Scientist: The target is an RNA-binding S4 domain-containing protein from Bursaphelenchus.

Target sequence: MSRSFLSNLFLPQTSKFRYYAKEVEFSVPKEITIKVPSRRLDTVLKRTSNIGTTALEKSLSRGLIRVNYEVFNKKSYNVEPGDIIELWLAPLQDNVDLAKVHNVEVVDYEIKPDNYHILVQVDKELVVQNWRREEV

Starting minibinder sequence: ESPEMRRYKALMGMLNPAERELVRIFLEGMGISPEAVRNIAVLSSNDDLIELLIAAGDRAWIVTRERLPQ

Co-folded model of the target and the binder:
């Protein structure tokens, strides 16, 4: 049975459209605490992803990193609670209007004597609308 | 303004008016708070068909507006 979330009671009687939704499997973020010497953007990305230092620097210079939905290139930026960080990975194979990103949401942090404990929600391959600017 | 509402506004800002209307209809029909929305992606969008991927909380849907045949 098609799952309808809407009824004609909320739409004009002459509606030309059918509305429906199908629940799908989708990546769910994993909440983890990282223990790091700093709150720097580069530190957080390296600890939460499989990216090495060279690839991270390349991603920064290519505009493949967004903070709060704006392209961002300051690797020394100290993250704050509520920050949403995206690292662009690849377009979807069968739909280039979509892309996979490494997504990190900063929930909170605690200052410890020798480090920071940062609570994050990580989604290593979140599917999003493709926002990458093409290289010139 | 909460970080969650800022996220929702940013996601909606990337959509056209018809796509935004479909999001609102879906959220209202499901009783989902805008602040619960984690992601919106456009899979298809034309006069005959709008398909959105909407993730909220730990759940996700393909949400569709389909033109009926005459």
């Amino acid at each position: 049975m098609s799952r309808s979330f809407l009824s004609n009671l909320f739409l004009p009687q002459t509606s030309k459209f059918r509305y429906y939704a199908k629940e799908v499997e989708f990546s769910v973020p994993k909440e983890i605490t990282i223990k790091v010497p700093s709150r720097r953007l580069d530190t957080v990305l390296k600890r939460t992803s499989n990216i090495g230092t060279t690839a991270l620097e390349k991603s920064l210079s290519r505009g493949l990193i967004r903070v709060n939905y704006e392209v961002f290139n300051k690797k020394s930026y100290n993250v704050e609670p509520g920050d949403i960080i995206e690292l662009w990975l690849a377009p979807l194979q069968d739909n280039v209007d979509l892309a996979k990103v490494h997504n990190v949401e900063v929930v909170d942090y605690e200052i410890k004597p020798d480090n920071y404990h940062i609570l994050v929600q990580v989604d290593k391959e979140l599917v999003v609308q493709n926002w990458r600017r093409e290289e010139v | 303004e909460s970080p969650e509402m800022r996220r929702y506004k940013a996601l909606m800002g990337m959509l056209n008016p018809a796509e935004r209307e479909l999001v609102r209809i879906f959220l209202e029909g499901m009783g989902i708070s805008p602040e619960a929305v984690r992601n919106i992606a456009v899979l298809s969008s034309n006069d005959d068909l709008i398909e959105l991927l909407i993730a909220a909380g730990d759940r996700a849907w393909i949400v569709t507006r389909e033109r009926l045949p005459q």

All structures and binding changes here are computed predictions, with no measurement to confirm them.

What does R38→K + V42→S do in the binder's first strand?

Colleague: It is predicted to bind far worse, so the starting design remains the reference. There, R38 lies against target P29 and V42 makes a backbone hydrogen bond to target Q129. Serine is a poorer strand former than valine, which might matter, but the mutant has no reliable pose to show what changes.

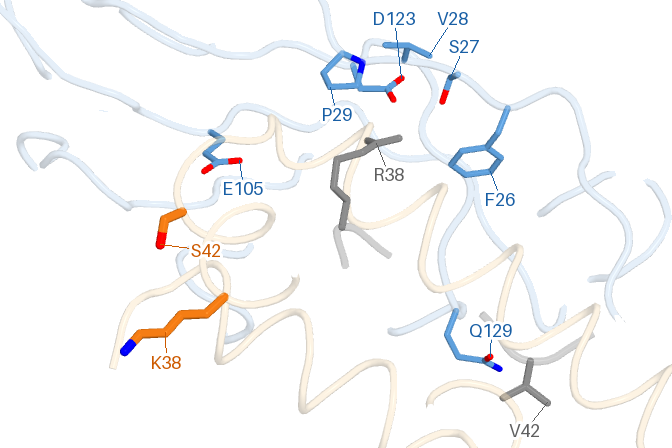
R38→K + V42→S overlaid on the reference pose near target P29 and Q129, with old side chains gray, new ones orange and target residues blue. Here and below, any dashes link polar atoms that lie close in one sampled model; only those that persist from model to model count as bonds in the text.

Scientist: And V63→F + L68→Y, in the third strand and the loop after it?

Colleague: Computed binding goes down sharply. In the reference, V63 touches target F5, while L68 rests on target K16, F17 and R18. Two aromatic rings may be hard to accommodate, though again the pose is too uncertain to tell.

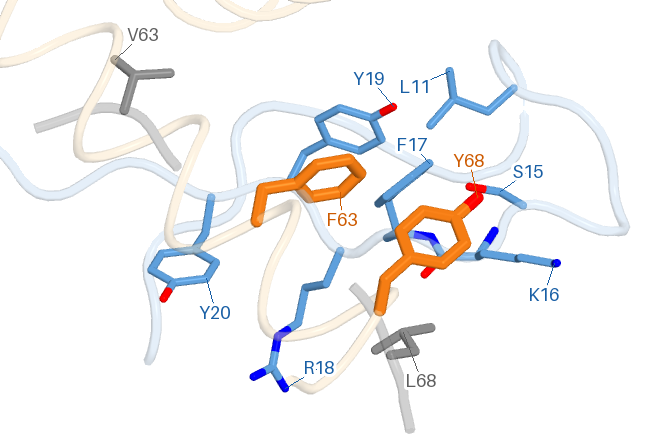
V63→F + L68→Y overlaid on the reference pose, beside target K16 through Y20.

Scientist: How about L22→N + A55→R, in the second helix and second strand?

Colleague: A large predicted gain, and this becomes the reference. N22 meets target Y19 just as leucine did. A55 touched only target F26, whereas arginine also reaches the target's P29, hydrogen-bonds to its S27 backbone and forms a salt bridge with its D123. The binder's first strand also gains contact with target L126, V127 and Q129, though its second helix leaves target F5. Arginine's reach and charge are a plausible cause, but the mutations come as a pair.

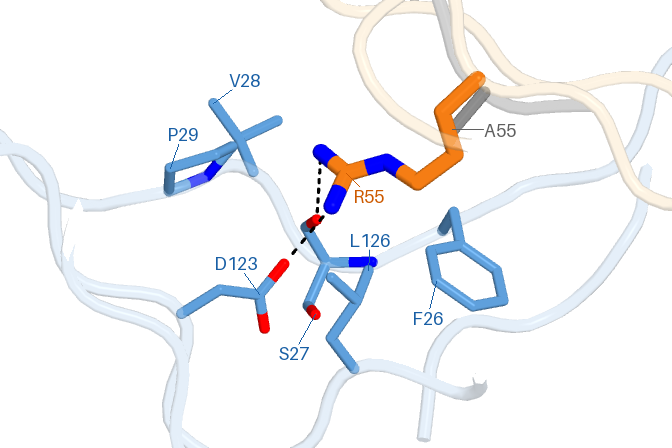
A55→R with target F26, S27, P29 and D123.

Scientist: What about G29→A, in the second helix, plus R55→L?

Colleague: It is far less likely to bind, by the model. A29, like the glycine, only grazes the target around L11. Leucine at 55 keeps target F26, but cannot make the hydrogen bond or salt bridge, and loses target P29 too.

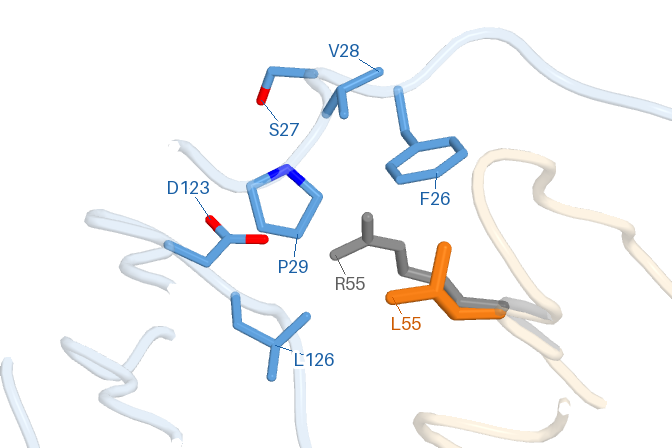
R55→L beside target F26, S27 and D123.

Scientist: And R55→L paired with the loop mutation D47→E?

Colleague: That also underperforms badly in silico. Either acid at 47 hardly meets target F17, and L55 now just brushes target L126. Two large drops sharing R55→L suggest that a hydrophobic side chain cannot replace this arginine.

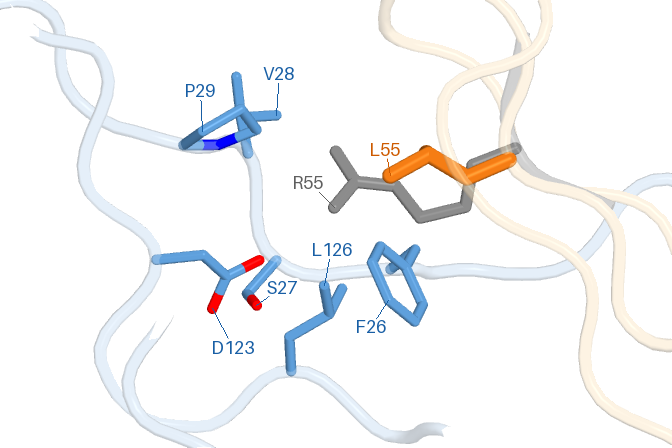
R55→L shown with target F26, D123 and L126.

Scientist: What happens with F26→M + E66→Y?

Colleague: A large predicted loss. In the second helix, methionine keeps target L11 and trades target A21 for Y20. In the third strand, tyrosine keeps the backbone hydrogen bond to target R18, but gives up glutamate's salt bridge to that residue and its contact with target Y20. The missing charge pair may be the cost.

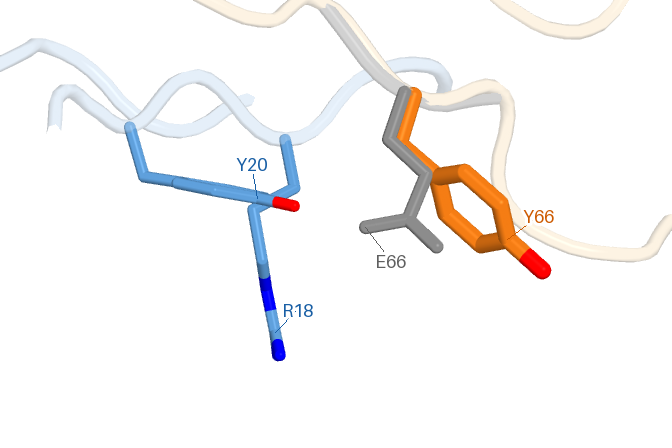
E66→Y next to target R18 and Y20.

Scientist: And E4→K + L53→Q, in the first helix and second strand?

Colleague: This is predicted to bind better and becomes the reference, carrying N22 and R55 along. Neither residue at 4 has a lasting target contact. L53 skimmed target V24, F26 and V127, and glutamine skims only V127. The contacts don't explain the gain.

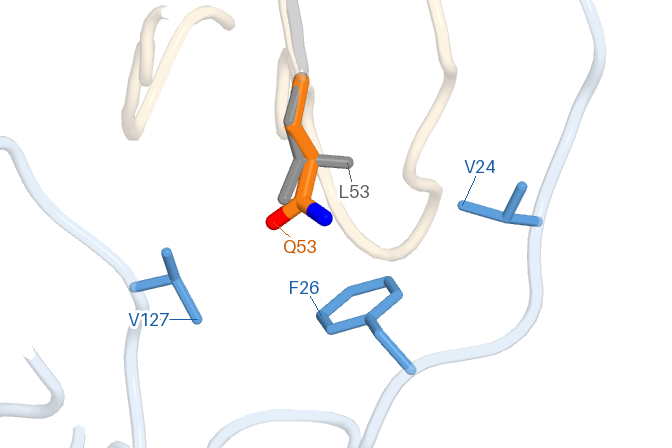
L53→Q near target V24, F26 and V127.

Scientist: What does A41→W + R65→L give, in the first and third strands?

Colleague: Computed binding falls a long way. Tryptophan adds target V128 to alanine's contact with V127, and L65 lies against target F17 and Y19 as arginine did. However, the binder's second helix loses contact with target L9 and L11. The bulky ring may shift how the binder sits.

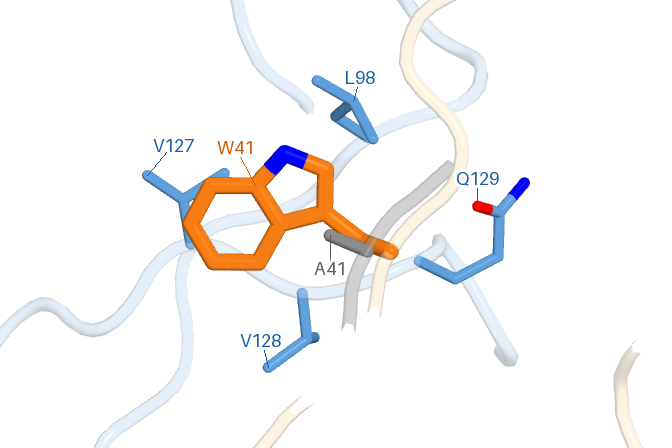
A41→W with target V127 and V128.

Scientist: How does V42→H + R59→Y fare?

Colleague: It is predicted to bind much worse. Histidine still touches and hydrogen-bonds to target Q129. At the start of the third strand, Y59 lies against target E23 but cannot form arginine's salt bridge with it, a plausible source of the loss.

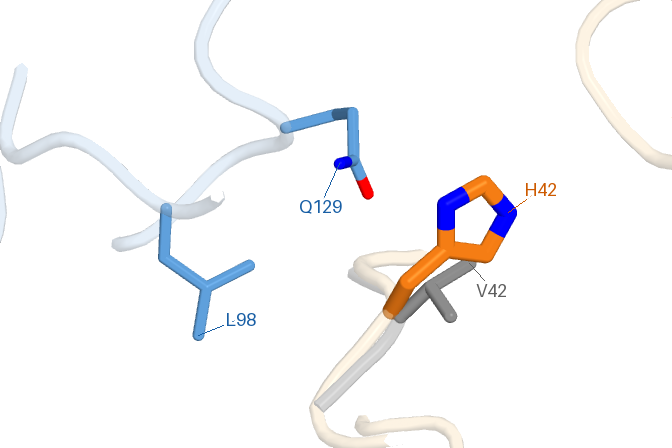
V42→H beside target L98 and Q129.

Scientist: And A41→R + R55→K?

Colleague: Another large predicted loss. R41 spreads from target V127 to L98 and V128, bringing a charge among hydrophobic side chains. In this reference, R55 rests on target F26 and L126, without its earlier salt bridge, and lysine retains only F26. Arginine's shape may therefore matter beyond its charge, although either mutation could be responsible.

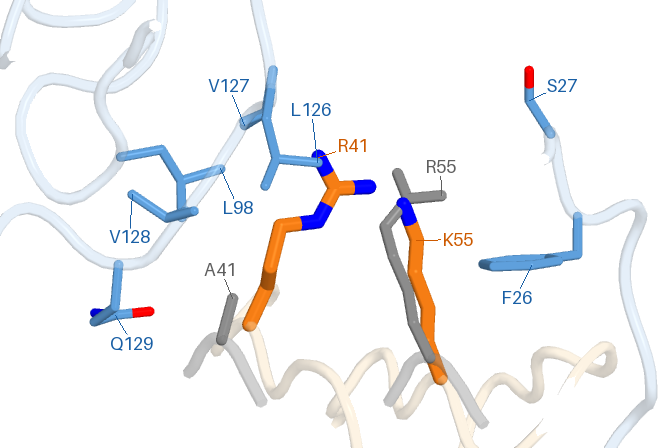
A41→R + R55→K among target F26, L98, L126, V127 and V128.

Scientist: What about N39→I, in the first strand, plus L68→Y?

Colleague: It underperforms by a wide margin in silico. Isoleucine stays against target L126 but lacks asparagine's hydrogen bond to the target's V127 backbone. Y68 keeps target K16, F17 and R18, swapping Q13 for S15. The lost hydrogen bond is a suspect, but so is the tyrosine, which figures in an earlier large drop.

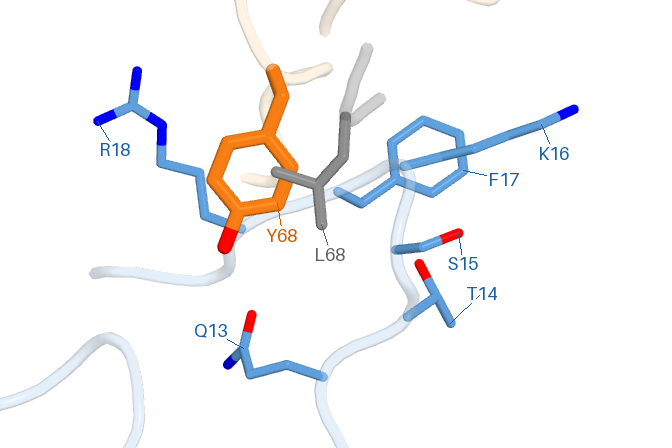
L68→Y alongside target Q13 through R18.

Scientist: And N39→W + R59→Y?

Colleague: By the model, it is much less likely to bind. Tryptophan reaches target Y69, E86, L126 and V128, yet the hydrogen bond to target V127 goes, as does binder V42's backbone bond to target Q129. Y59 again forfeits the salt bridge with target E23. Broader contact apparently doesn't make up for these polar links.

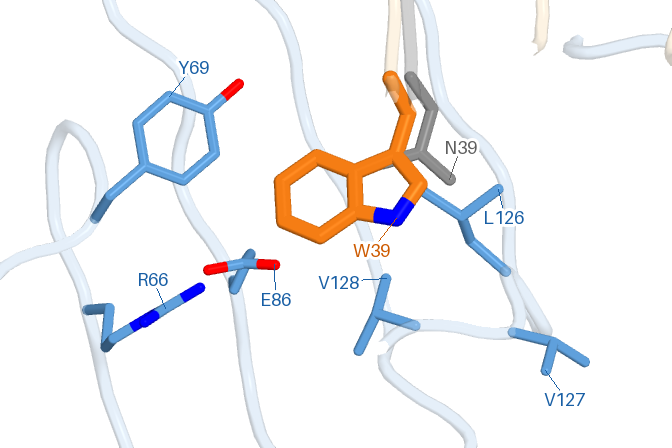
N39→W among target Y69, E86, L126 and V128.

Scientist: What comes of G29→M + T64→V?

Colleague: Computed binding is about unchanged, so the reference stays. Methionine reaches target F10 and P12, while binder F26 loses target L11. In the third strand, valine preserves threonine's backbone hydrogen bond and contact with target Y20. Both are beta-branched, so the hydroxyl seems dispensable.

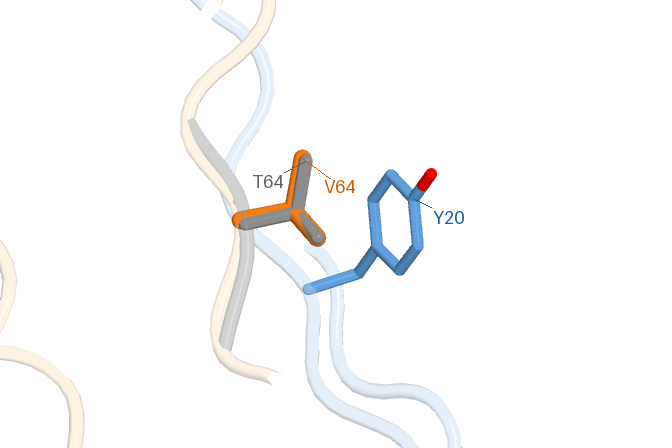
T64→V against target Y20.

Scientist: And P3→T, in the first helix, plus V63→F?

Colleague: It is predicted to bind worse. Threonine touches target G82 as proline did. V63 only brushed target Y20 and A21, while phenylalanine presses on both, plus target L11 and Y19. Meanwhile binder N22, F26 and M30 lose target Y19, L11 and L9, respectively, so the ring may be displacing the second helix.

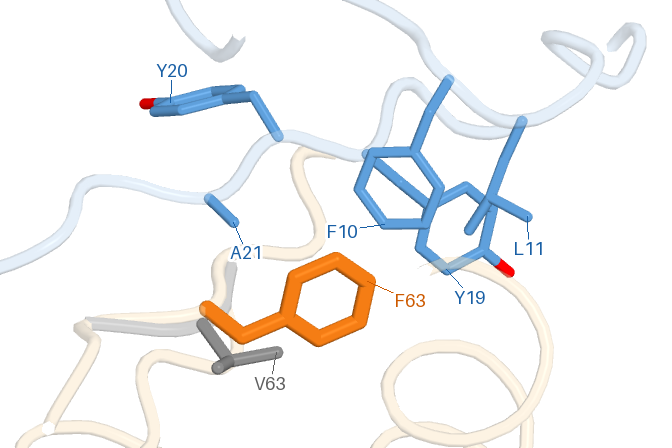
V63→F with target L11, Y19, Y20 and A21.

Scientist: How about A10→I + L43→A, in the first helix and first strand?

Colleague: Computed binding goes down. Position 10 still meets target Y69. L43 lightly touched target N95 and L98, and A43 makes a backbone hydrogen bond to N95. The rest of that strand loses contacts with target L126, V127 and Q129 while gaining V128, which suggests a less favorable seating.

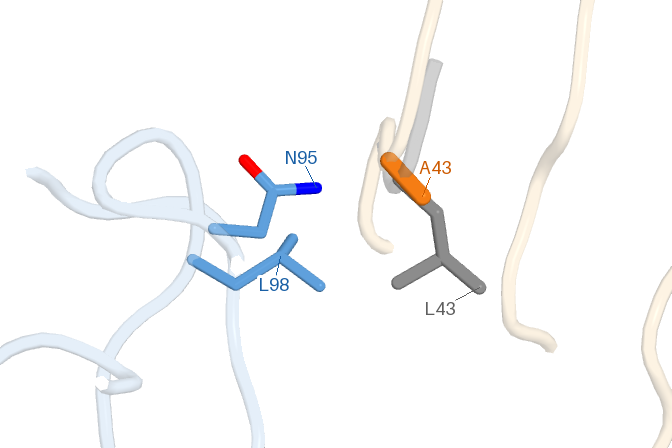
L43→A near target N95 and L98.

Scientist: And A10→W + E66→L?

Colleague: That brings a large predicted loss. Tryptophan finds no partner beyond target Y69. Leucine keeps the backbone bond to target R18 but loses the salt bridge and the contact with target Y20. Tyrosine did the same, strengthening the case for an acid at 66.

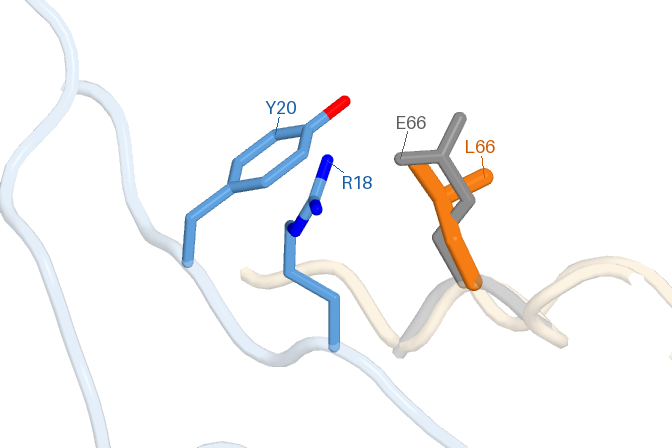
E66→L beside target R18 and Y20.

Scientist: What does L43→I + R65→N do?

Colleague: It underperforms in silico. I43 makes a backbone hydrogen bond to target N95, as alanine did. The shorter N65 keeps target Y19 but no longer reaches target F17. That lost coverage may contribute, though the second helix's contacts also shift.

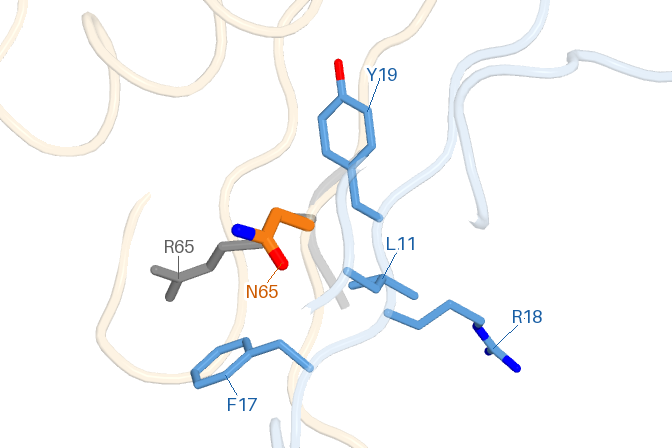
R65→N with target F17 and Y19.

Scientist: And F26→Q + L68→I?

Colleague: It is predicted to bind about equally, and the reference stands. Glutamine exchanges the ring's contacts with target L11 and A21 for a hydrogen bond to the target's Y20 backbone. Isoleucine loses target Q13 but holds K16, F17 and R18. Binder position 26 evidently need not be aromatic, which points further toward E66→Y as the trouble in the F26→M mutant.

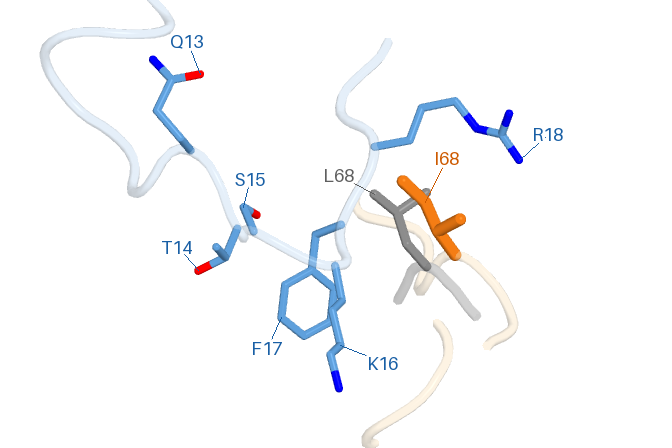
L68→I alongside target Q13, K16, F17 and R18.

Scientist: Which design comes out best overall?

Colleague: The one carrying E4→K + L22→N + L53→Q + A55→R, which is predicted to bind far better than the starting design.

Its sequence: ESPKMRRYKALMGMLNPAERENVRIFLEGMGISPEAVRNIAVLSSNDDLIELQIRAGDRAWIVTRERLPQ

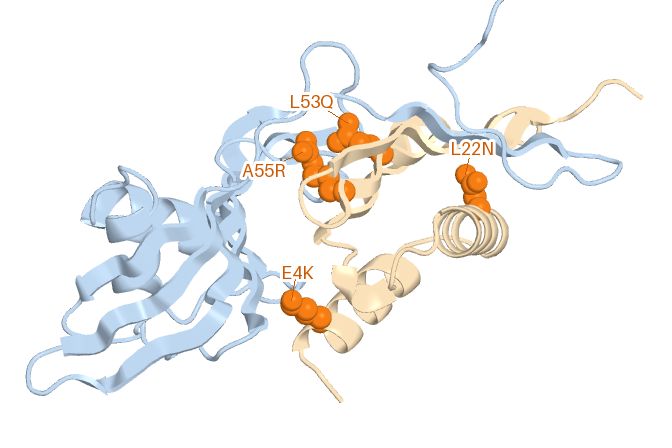
The whole final complex, with the target pale blue, the binder pale orange and side chains that differ from the start as orange spheres.

Scientist: So what does this target want from a binder?

Colleague: Every mutant is a pair, so preferences at single positions are inferences. The predictions favor an extended backbone pairing, with binder residues 60, 62, 64, 66 and 68 hydrogen-bonded to target V24, K22, Y20, R18 and K16. Complementary charges flank it: binder R59 for target E23, and binder E66 for target R18. Threonine or valine suits 64, a long arginine at 65 covers target F17 and Y19, and leucine or isoleucine suits 68.

They also favor arginine at 55, against target F26 and L126, and a first strand seated along target L126 to Q129, with a hydrogen-bonding asparagine at 39, a small alanine at 41 and valine at 42. The helices add contacts, including binder R7's salt bridge to target E105, while binder positions 26 and 29 seem tolerant.

The predictions argue against removing the charges at 59 and 66, putting leucine or lysine at 55, and adding bulk at 39, 41, 63 or 68. Larger side chains often touch more of this target while computed binding goes down.